Researcher: The target is a DUF2442 domain-containing protein from Pseudomonadota, and the binder is a 72-residue minibinder.
Target sequence: MYWDVKVVKPLSDYRIYVEVEDGRKGVFDMKPYLDRGIFRELKDVHYFNQVGIVFGAVTWPNEQDIAPETLLEEMRPLESVAT
Starting design: QRERLRLARKAFLAAAKAGDPELALKAVISGSGGDPSEYDKLISKGFEIVDLSNMTLEELEDYRKKAIEVLQ

Predicted starting complex, target first:
């Protein structure tokens, strides 16, 4: 799938850096989700840092994942965010 | 197809954590659009069945990819 995630890296402040197979890159902020159901486990920074990719999706070991449409819609593109 | 992949991903992770590599591999096959009976094909080709319950996500993804390679 052209929106499969190929790279994910945990960042500070509950953010993740992602690269998509189609070449898009961005930063996704998990803070809005940290009080919701199984995502509460992500508050533990050691656990948050175990993020990976399974079946082309951003995934944590206990089955937390990010829907691809949510990821692409809400991530902050790096090329648009110069610092 | 996204829902099939999401369900397969969750089933794979749950089965791996539970120490059920057969169920985990059947989830891998299903997520690739295959029939679960292809599990017998993996076994007949000598694919190594190992304990997945202590693997990292990276190791689990590598194991999944190897299983798909054997079936291709």
């Amino acid at each position: 799938m052209y929106w499969d995630v190929k790279v994910v890296k945990p960042l500070s402040d509950y953010r993740i850096y992602v690269e998509v197979e189609d070449g898009r890159k961005g930063v996704f902020d998990m803070k809005p989700y940290l009080d919701r159901g199984i995502f509460r486990e992500l508050k533990d920074v050691h656990y948050f840092n175990q993020v990976g990719i399974v079946f082309g999706a951003v995934t944590w070991p206990n089955e937390q994942d990010i829907a691809p449409e949510t990821l692409l819609e809400e991530m902050r593109p790096l090329e648009s965010v110069a610092t | 197809q996204r829902e099939r992949l999401r369900l397969a991903r969750k089933a794979f992770l749950a089965a791996a954590k539970a120490g059920d590599p057969e169920l985990a591999l059947k989830a891998v096959i299903s997520g690739s659009g295959g029939d679960p009976s292809e599990y017998d094909k993996l076994i007949s080709k000598g694919f190594e069945i190992v304990d997945l319950s202590n693997m990292t996500l990276e190791e689990l993804e590598d194991y999944r990819k190897k299983a798909i390679e054997v079936l291709q």
Structures and outcomes alike are computed: a structure prediction model's view of the interface, not a lab assay, decides whether a change counts as better or worse.

Researcher: The first candidate has two changes on the binder's helix 1: arginine 9 to tyrosine and alanine 14 to leucine. In what direction, if any, would they move binding to the target?

Modeller: Downward, and by a large margin, in the prediction. In the working design, the binder's Arg9 lies against the target's Val54, Phe55, Ala57 and Asp65 and forms a salt bridge with Asp65. Ala14 only grazes the target's Glu63. The variant has no pose the model trusts, so its new contacts can't be read. Tyrosine has no positive charge to offer Asp65, which probably hurts, but the leucine may contribute too. The starting design stays.

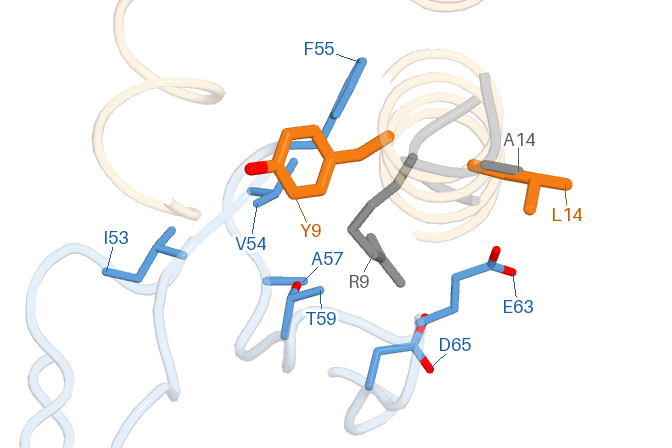
Arginine 9 to tyrosine and alanine 14 to leucine, laid onto the earlier pose, with the old side chains gray, the new ones orange and target residues including Phe55, Glu63 and Asp65 blue. These views use one predicted model apiece and draw its polar contacts as dashes; some don't hold up in repeat predictions, and the text doesn't count them.

Researcher: Now a single change, lysine 17 to tyrosine, further along helix 1. Would ordering it give me a better binder than I have now?

Modeller: No, a worse binder is predicted. Lys17 hydrogen-bonds to the target's Asn62, in a loop. With tyrosine there, the model no longer settles on a pose. Tyrosine is polar too, but bulky, aromatic and uncharged, and that may suit this spot less well. Because nothing else changes, the loss belongs to position 17. Lysine stays.

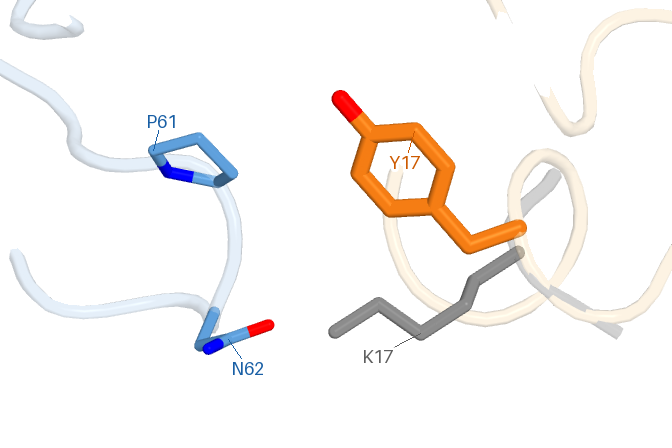
Lysine 17 to tyrosine, beside the target's Pro61 and Asn62.

Researcher: The next candidate pairs leucine 5 to methionine, on helix 1, with leucine 57 to tryptophan, on helix 4. For this variant, what is the direction of any change in binding?

Modeller: Downward: binding is predicted to deteriorate. Leu57 packs against the target's Gly52, Val54, Trp60 and Pro61, while Leu5 makes only slight contact with Phe55. The variant's pose is too uncertain to show what replaces those contacts. Tryptophan is much larger than leucine and may not fit where Leu57 sits, though the methionine can't be cleared. Neither change is kept.

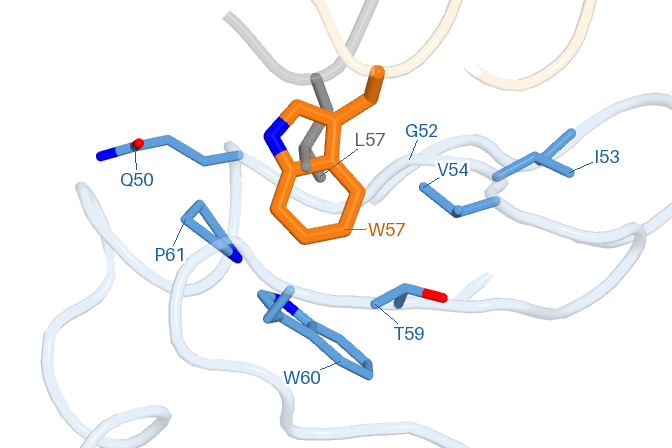
Leucine 57 to tryptophan, near the target's Gly52, Val54, Trp60 and Pro61.

Researcher: Here position 9 changes again, arginine to histidine, together with glutamine 1 to isoleucine in the loop before helix 1. In what direction, if any, does binding move?

Modeller: Downward again, with a large predicted loss. Gln1 has only a faint contact with the target's Met1, whereas Arg9 has its broad contact and the salt bridge to Asp65. No reliable pose emerges for the variant. Histidine is smaller than arginine and often uncharged, so it is likely a weaker partner for Asp65. That fits the tyrosine result, although each replacement came with a companion. The working design is unchanged.

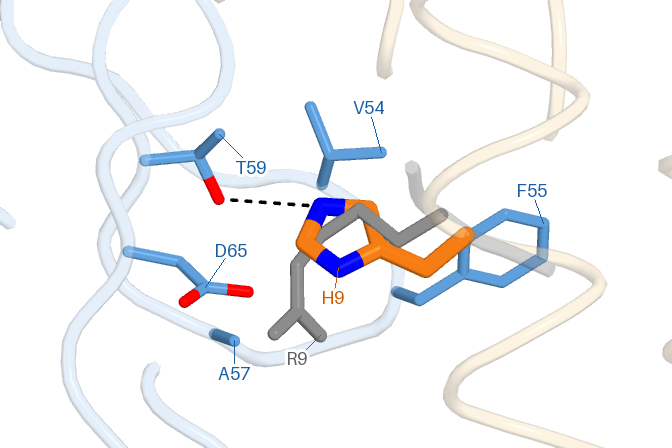
Arginine 9 to histidine, near the target's Val54, Phe55, Ala57, Thr59 and Asp65.

Researcher: This candidate has arginine 6 to lysine on helix 1 and arginine 64 to valine on helix 4. Would ordering it give me a better binder?

Modeller: No, a much worse binder is expected. Arg6 forms a salt bridge with the target's Asp65, and Arg64 packs on Phe55. The model can't place the variant with confidence. Lysine keeps the positive charge at position 6, so charge loss can't be the explanation there. Valine is far shorter than arginine and may give up the contact with Phe55, but the pair doesn't separate the two effects. Both arginines stay.

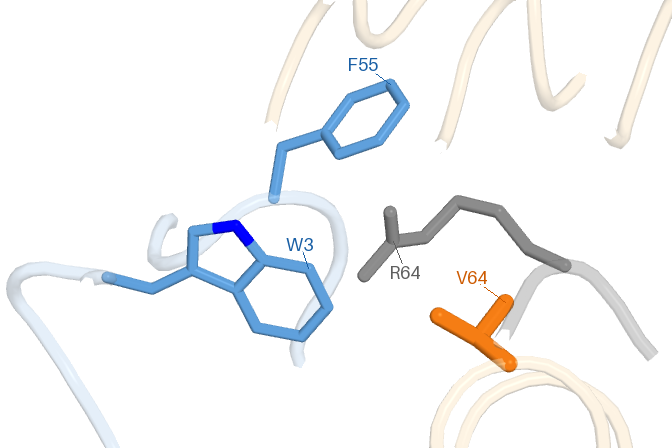
Arginine 64 to valine, near the target's Trp3 and Phe55.

Researcher: Next are leucine 13 to tyrosine, on helix 1, and valine 28 to leucine, on helix 2. For that variant, which way does binding change?

Modeller: Downward: predicted binding deteriorates strongly. Leu13 packs on the target's Glu63, and Val28 just brushes Phe55. Neither new side chain can be followed, as the pose is not trustworthy. Tyrosine is bulkier than leucine and may crowd position 13, but that is an inference from a double change. The working design keeps Leu13 and Val28.

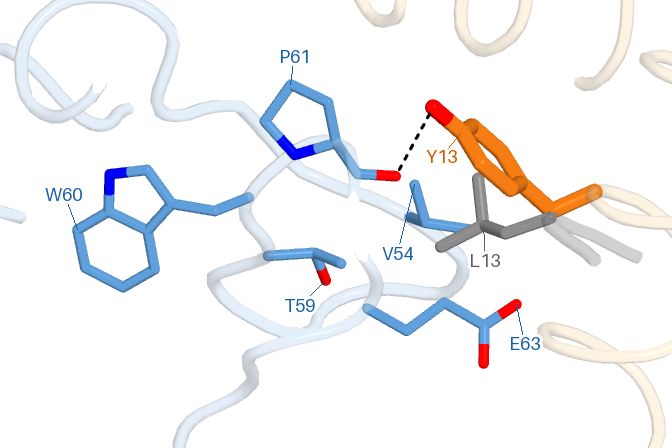
Leucine 13 to tyrosine, near the target's Val54, Thr59, Trp60, Pro61 and Glu63.

Researcher: Two aromatic replacements now: phenylalanine 12 to tyrosine on helix 1 and arginine 64 to tryptophan on helix 4. In what direction, if any, would they move binding?

Modeller: Downward, with another large loss in the prediction. Phe12 packs on the target's Val54 and Phe55, and Arg64 also packs on Phe55. The model loses confidence in the pose. Tyrosine adds a polar hydroxyl where the target's side chains are nonpolar, which may cost something, and tryptophan removes a positive charge. The share of each is unknown. Neither is carried forward.

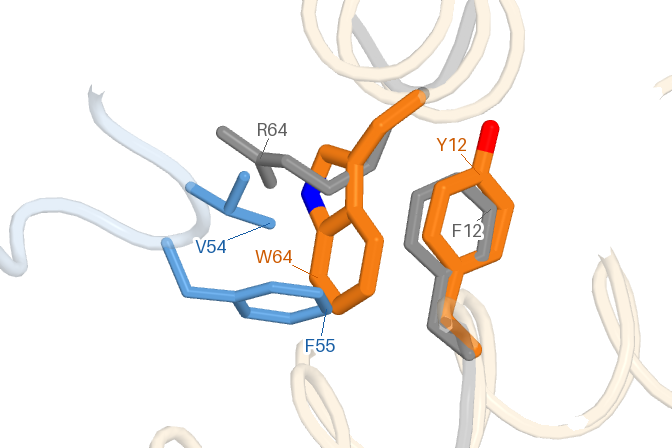
Phenylalanine 12 to tyrosine and arginine 64 to tryptophan, laid onto the earlier pose, near the target's Val54 and Phe55.

Researcher: Position 5 returns, this time leucine 5 to valine, with alanine 14 to lysine, both on helix 1. Would ordering this give me a better binder than I have now?

Modeller: Yes, a better binder is predicted. Val5 now packs on the target's Phe55, which Leu5 only grazed. Lys14 still touches Glu63 lightly, but it brings a positive charge near that acid, which plausibly helps. Elsewhere, Leu13 gains contact with Val54 while Arg6 loses its salt bridge to Asp65. The credit can't be divided between the two changes. Val5 and Lys14 both join the working design.

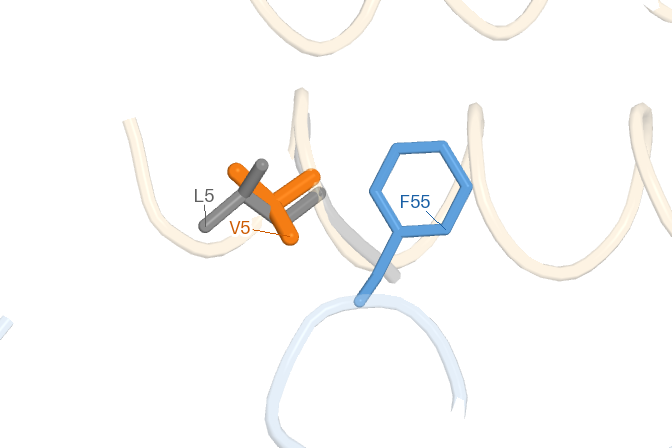
Leucine 5 to valine, facing the target's Phe55.

Researcher: On that new background, a single change: phenylalanine 12 to leucine. For this variant, what is the direction of any change in binding?

Modeller: Upward: binding is predicted to improve. Phe12 packed on the target's Val54 and Phe55; Leu12 keeps only Phe55. Around it, Arg9 gains a hydrogen bond to the backbone of Val54 and packs on Thr59, but no longer packs on Asp65, and Leu13 loses Val54. One reading is that a smaller nonpolar side chain leaves Arg9 better placed. Leu12 is carried forward.

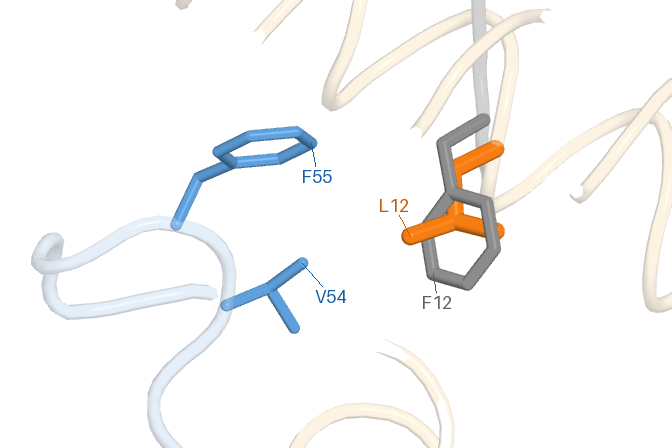
Phenylalanine 12 to leucine, near the target's Val54 and Phe55.

Researcher: Leucine 13 to valine, on helix 1, comes with glycine 31 to leucine, on helix 2. In what direction, if any, does binding go?

Modeller: Downward, with a large predicted drop. Leu13 packs on the target's Glu63, and Gly31 barely reaches Phe55. There is no dependable pose for the variant. Valine is smaller than leucine and tyrosine is larger, and both fared badly here, so leucine's size may matter. Still, both trials also altered helix 2. The working design stays as it was.

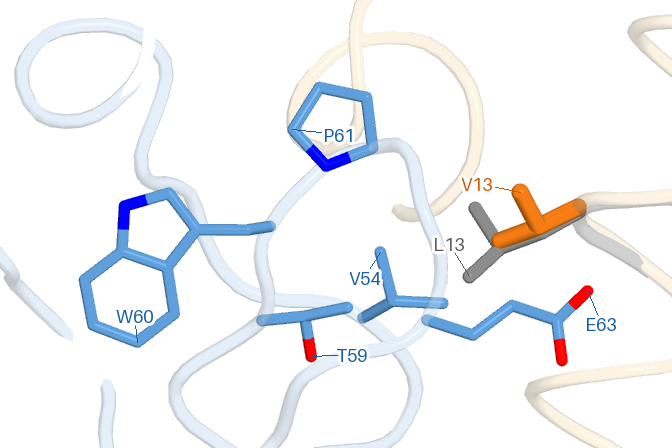
Leucine 13 to valine, laid onto the earlier pose, near the target's Val54, Trp60, Pro61 and Glu63.

Researcher: Two helix 4 changes follow: glutamate 61 to aspartate and arginine 64 to glycine. Would ordering them give me a better binder?

Modeller: No, a worse binder is predicted. This time the pose is readable. Asp61 keeps everything Glu61 had: packing on the target's Ile53 and Val54, and a hydrogen bond to the backbone of Phe55. Gly64, with no side chain, loses the packing on Phe55, and Val28 picks up contact there instead. The missing arginine is the likelier cause, though the pair doesn't prove it. Neither change is kept.

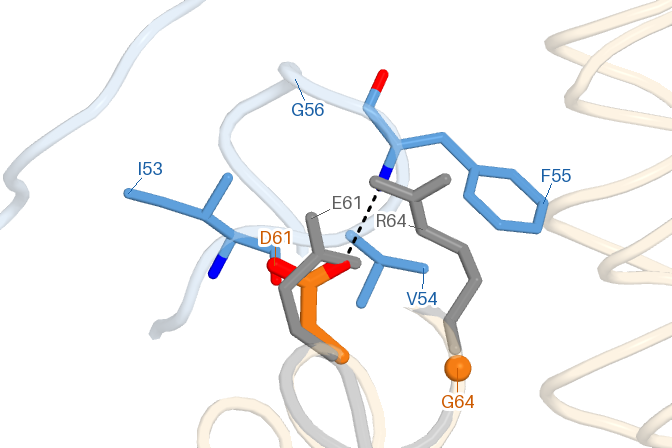
Glutamate 61 to aspartate and arginine 64 to glycine, near the target's Ile53, Val54, Phe55 and Gly56.

Researcher: What about serine 53 to arginine alone, in a loop? For this variant, indicate the direction of any change.

Modeller: No directional change is predicted. Neither Ser53 nor Arg53 has a lasting contact with the target, so the added charge has no visible partner. The working design keeps serine.

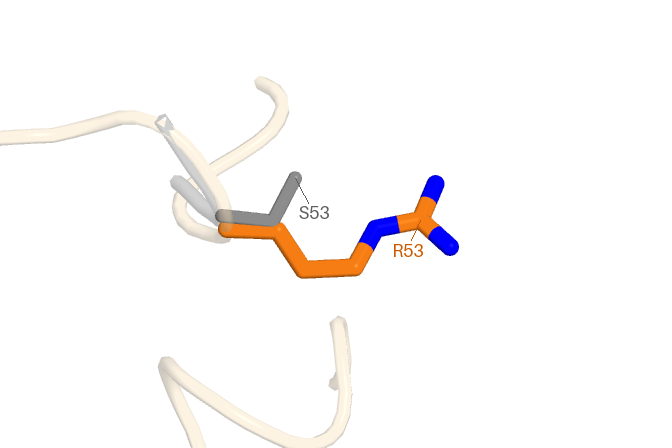
Serine 53 to arginine, with no target residue close enough to be drawn.

Researcher: Now alanine 8 to phenylalanine, on helix 1, and arginine 64 to leucine, on helix 4. In what direction, if any, would they move binding?

Modeller: Downward, and the predicted loss is large. Ala8 and Arg64 both pack on the target's Phe55. The variant gives no pose worth interpreting. Phenylalanine is far bulkier than alanine and may not fit so near Phe55, while leucine lacks arginine's charge and length. Which matters more is open. Ala8 and Arg64 remain.

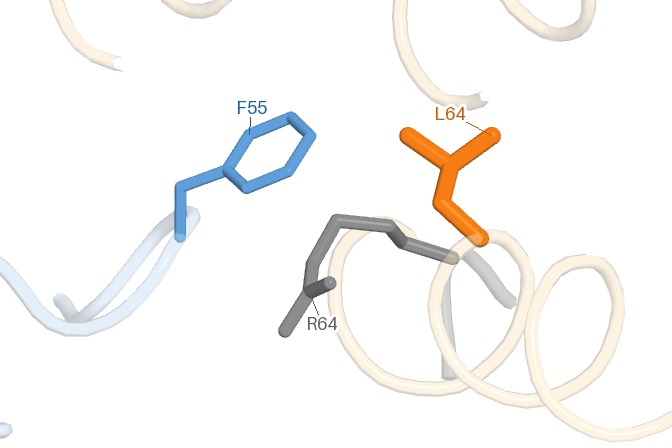
Arginine 64 to leucine, laid onto the earlier pose, near the target's Phe55.

Researcher: This candidate combines leucine 7 to alanine, on helix 1, with serine 32 to isoleucine, on helix 2. Would it be a better binder than the working design?

Modeller: No, an equivalent binder is predicted. Leu7 has no steady contact with the target, and neither does Ala7. Ser32 had a marginal contact with Phe55, which Ile32 doesn't keep. Leu12 also stops packing on Phe55, yet the prediction hardly moves, and the contacts don't say why. The working design is unchanged.

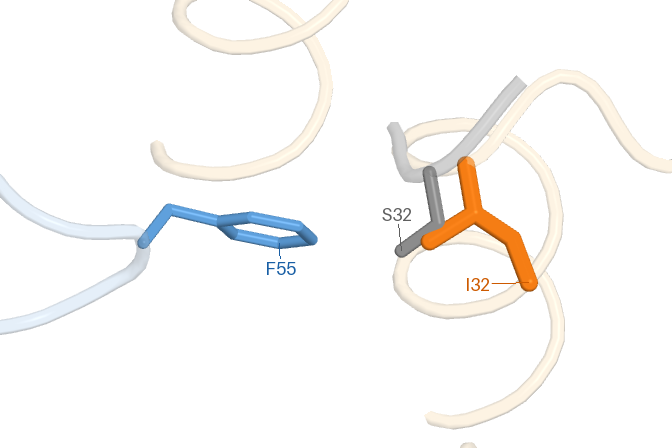
Serine 32 to isoleucine, near the target's Phe55.

Researcher: Isoleucine 43 to valine, on helix 3, is the only change here. For this variant, which way does binding go?

Modeller: Neither way; the prediction shows no directional change. Position 43 doesn't touch the target before or after, and both side chains are nonpolar and similar in size. Lys10 loses its hydrogen bond to the backbone of the target's Glu63, apparently at little cost. Isoleucine stays.

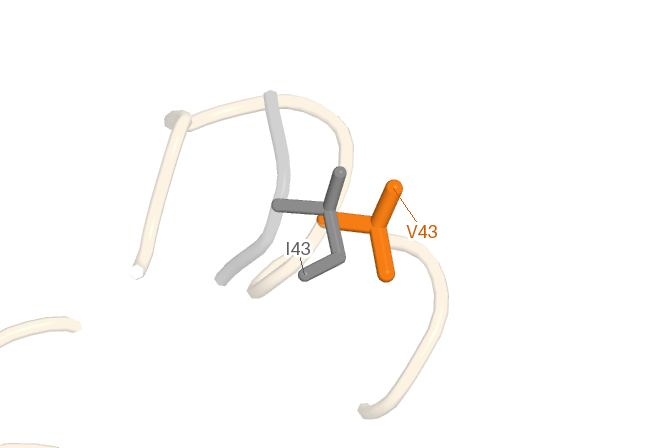
Isoleucine 43 to valine, with no target residue close enough to be drawn.

Researcher: Two arginines on helix 1 change together: arginine 2 to tyrosine and arginine 6 to aspartate. In what direction, if any, does binding move?

Modeller: Downward, by a large predicted margin. Arg2 packs on the target's Trp3 and pairs with Glu69, and Arg6 sits close to Asp65. The model finds no convincing pose for the variant. Aspartate would put a negative charge near the target's own Asp65, where repulsion is likely, and tyrosine can't replace Arg2's charge. Both arginines are retained.

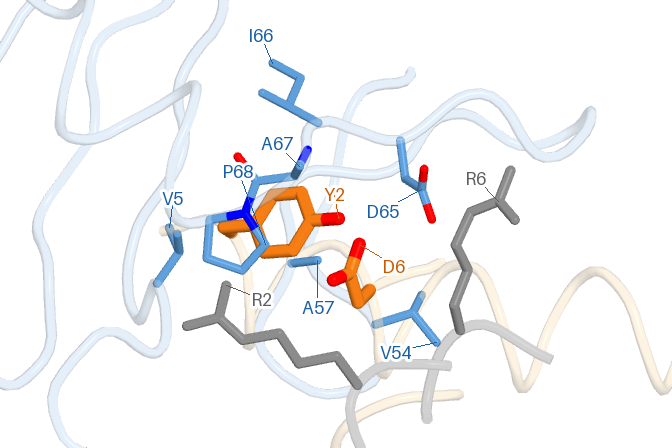
Arginine 2 to tyrosine and arginine 6 to aspartate, laid onto the earlier pose, near target residues including Val54, Ala57 and Asp65.

Researcher: Glutamate 61 to aspartate comes back, now with leucine 7 to arginine on helix 1. Would ordering this pair give me a better binder?

Modeller: Yes, a better binder is predicted. Asp61 again keeps the packing on the target's Ile53 and Val54 and the hydrogen bond to the backbone of Phe55. Arg7 has no steady contact with the target, as Leu7 had none, while Arg2 gains packing on Glu69. The contacts don't show which change helps. Arg7 and Asp61 enter the working design.

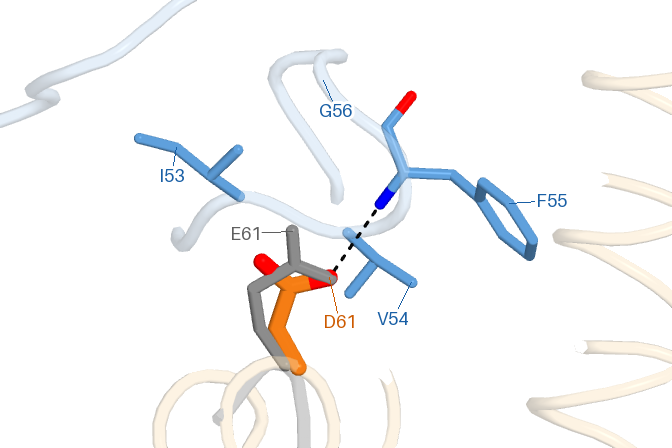
Glutamate 61 to aspartate, near the target's Ile53, Val54, Phe55 and Gly56.

Researcher: Two loop positions now: glutamine 1 to serine and isoleucine 49 to valine. For this variant, what is the direction of any change in binding?

Modeller: Upward: binding is predicted to improve. Neither position has a steady contact with the target, before or after, and Arg9 even loses a hydrogen bond to the backbone of Phe55. The contacts therefore leave the gain unexplained. Ser1 and Val49 are carried forward.

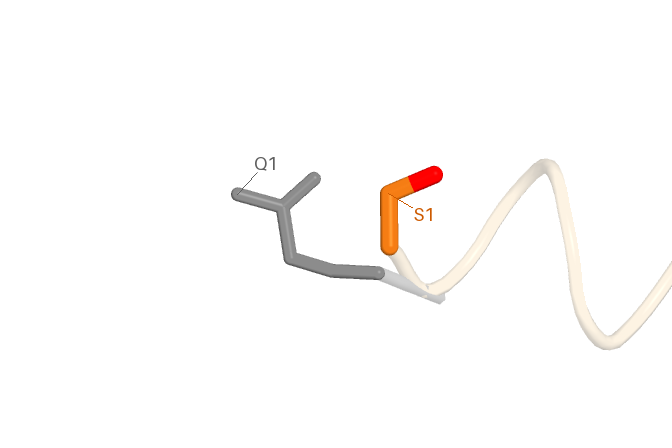
Glutamine 1 to serine, with no target residue close enough to be drawn.

Researcher: Which design is the best overall?

Modeller: This most recent one, predicted to be far better than the start. It carries Ser1, Val5, Arg7, Leu12, Lys14, Val49 and Asp61.
Best design: SRERVRRARKALLKAAKAGDPELALKAVISGSGGDPSEYDKLISKGFEVVDLSNMTLEELDDYRKKAIEVLQ

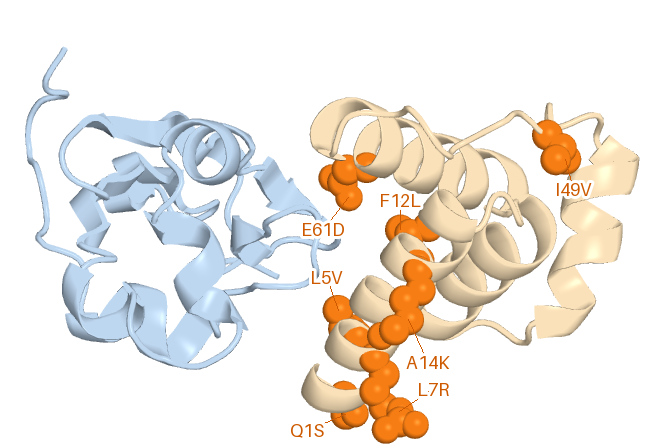
The whole complex, with the target pale blue, the binder pale orange and the side chains that differ from the start shown as orange spheres.

Researcher: So what does this target want from a binder?

Modeller: The predictions favor a helix 1 with positive charge facing the target's acids and small or medium nonpolar side chains facing Phe55. Arg9 is the centerpiece, spanning Val54 to Asp65; tyrosine and histidine both fail there, each alongside another change. Arg2 and Arg6 are best left alone, and a negative charge at position 6 looks risky. Lys14 suits Glu63, and in the best design forms a salt bridge with it. Lys17 should stay, since tyrosine alone does harm.

Around Phe55, the predictions favor valine at 5, alanine at 8 and leucine at 12. Leucine at 13, by Glu63, also looks worth keeping.

On helix 4, Leu57 fills the patch formed by Gly52, Val54, Thr59, Trp60 and Pro61, and tryptophan there looks unwise. Asp61 holds the backbone of Phe55. Arg64 packs on Phe55, and valine, tryptophan, glycine and leucine all come out worse, though always in pairs.

What to avoid, then, is extra bulk near Phe55 and the loss of positive charge beside the acids. Away from the contacts, changes may do nothing or may help for reasons the model doesn't reveal.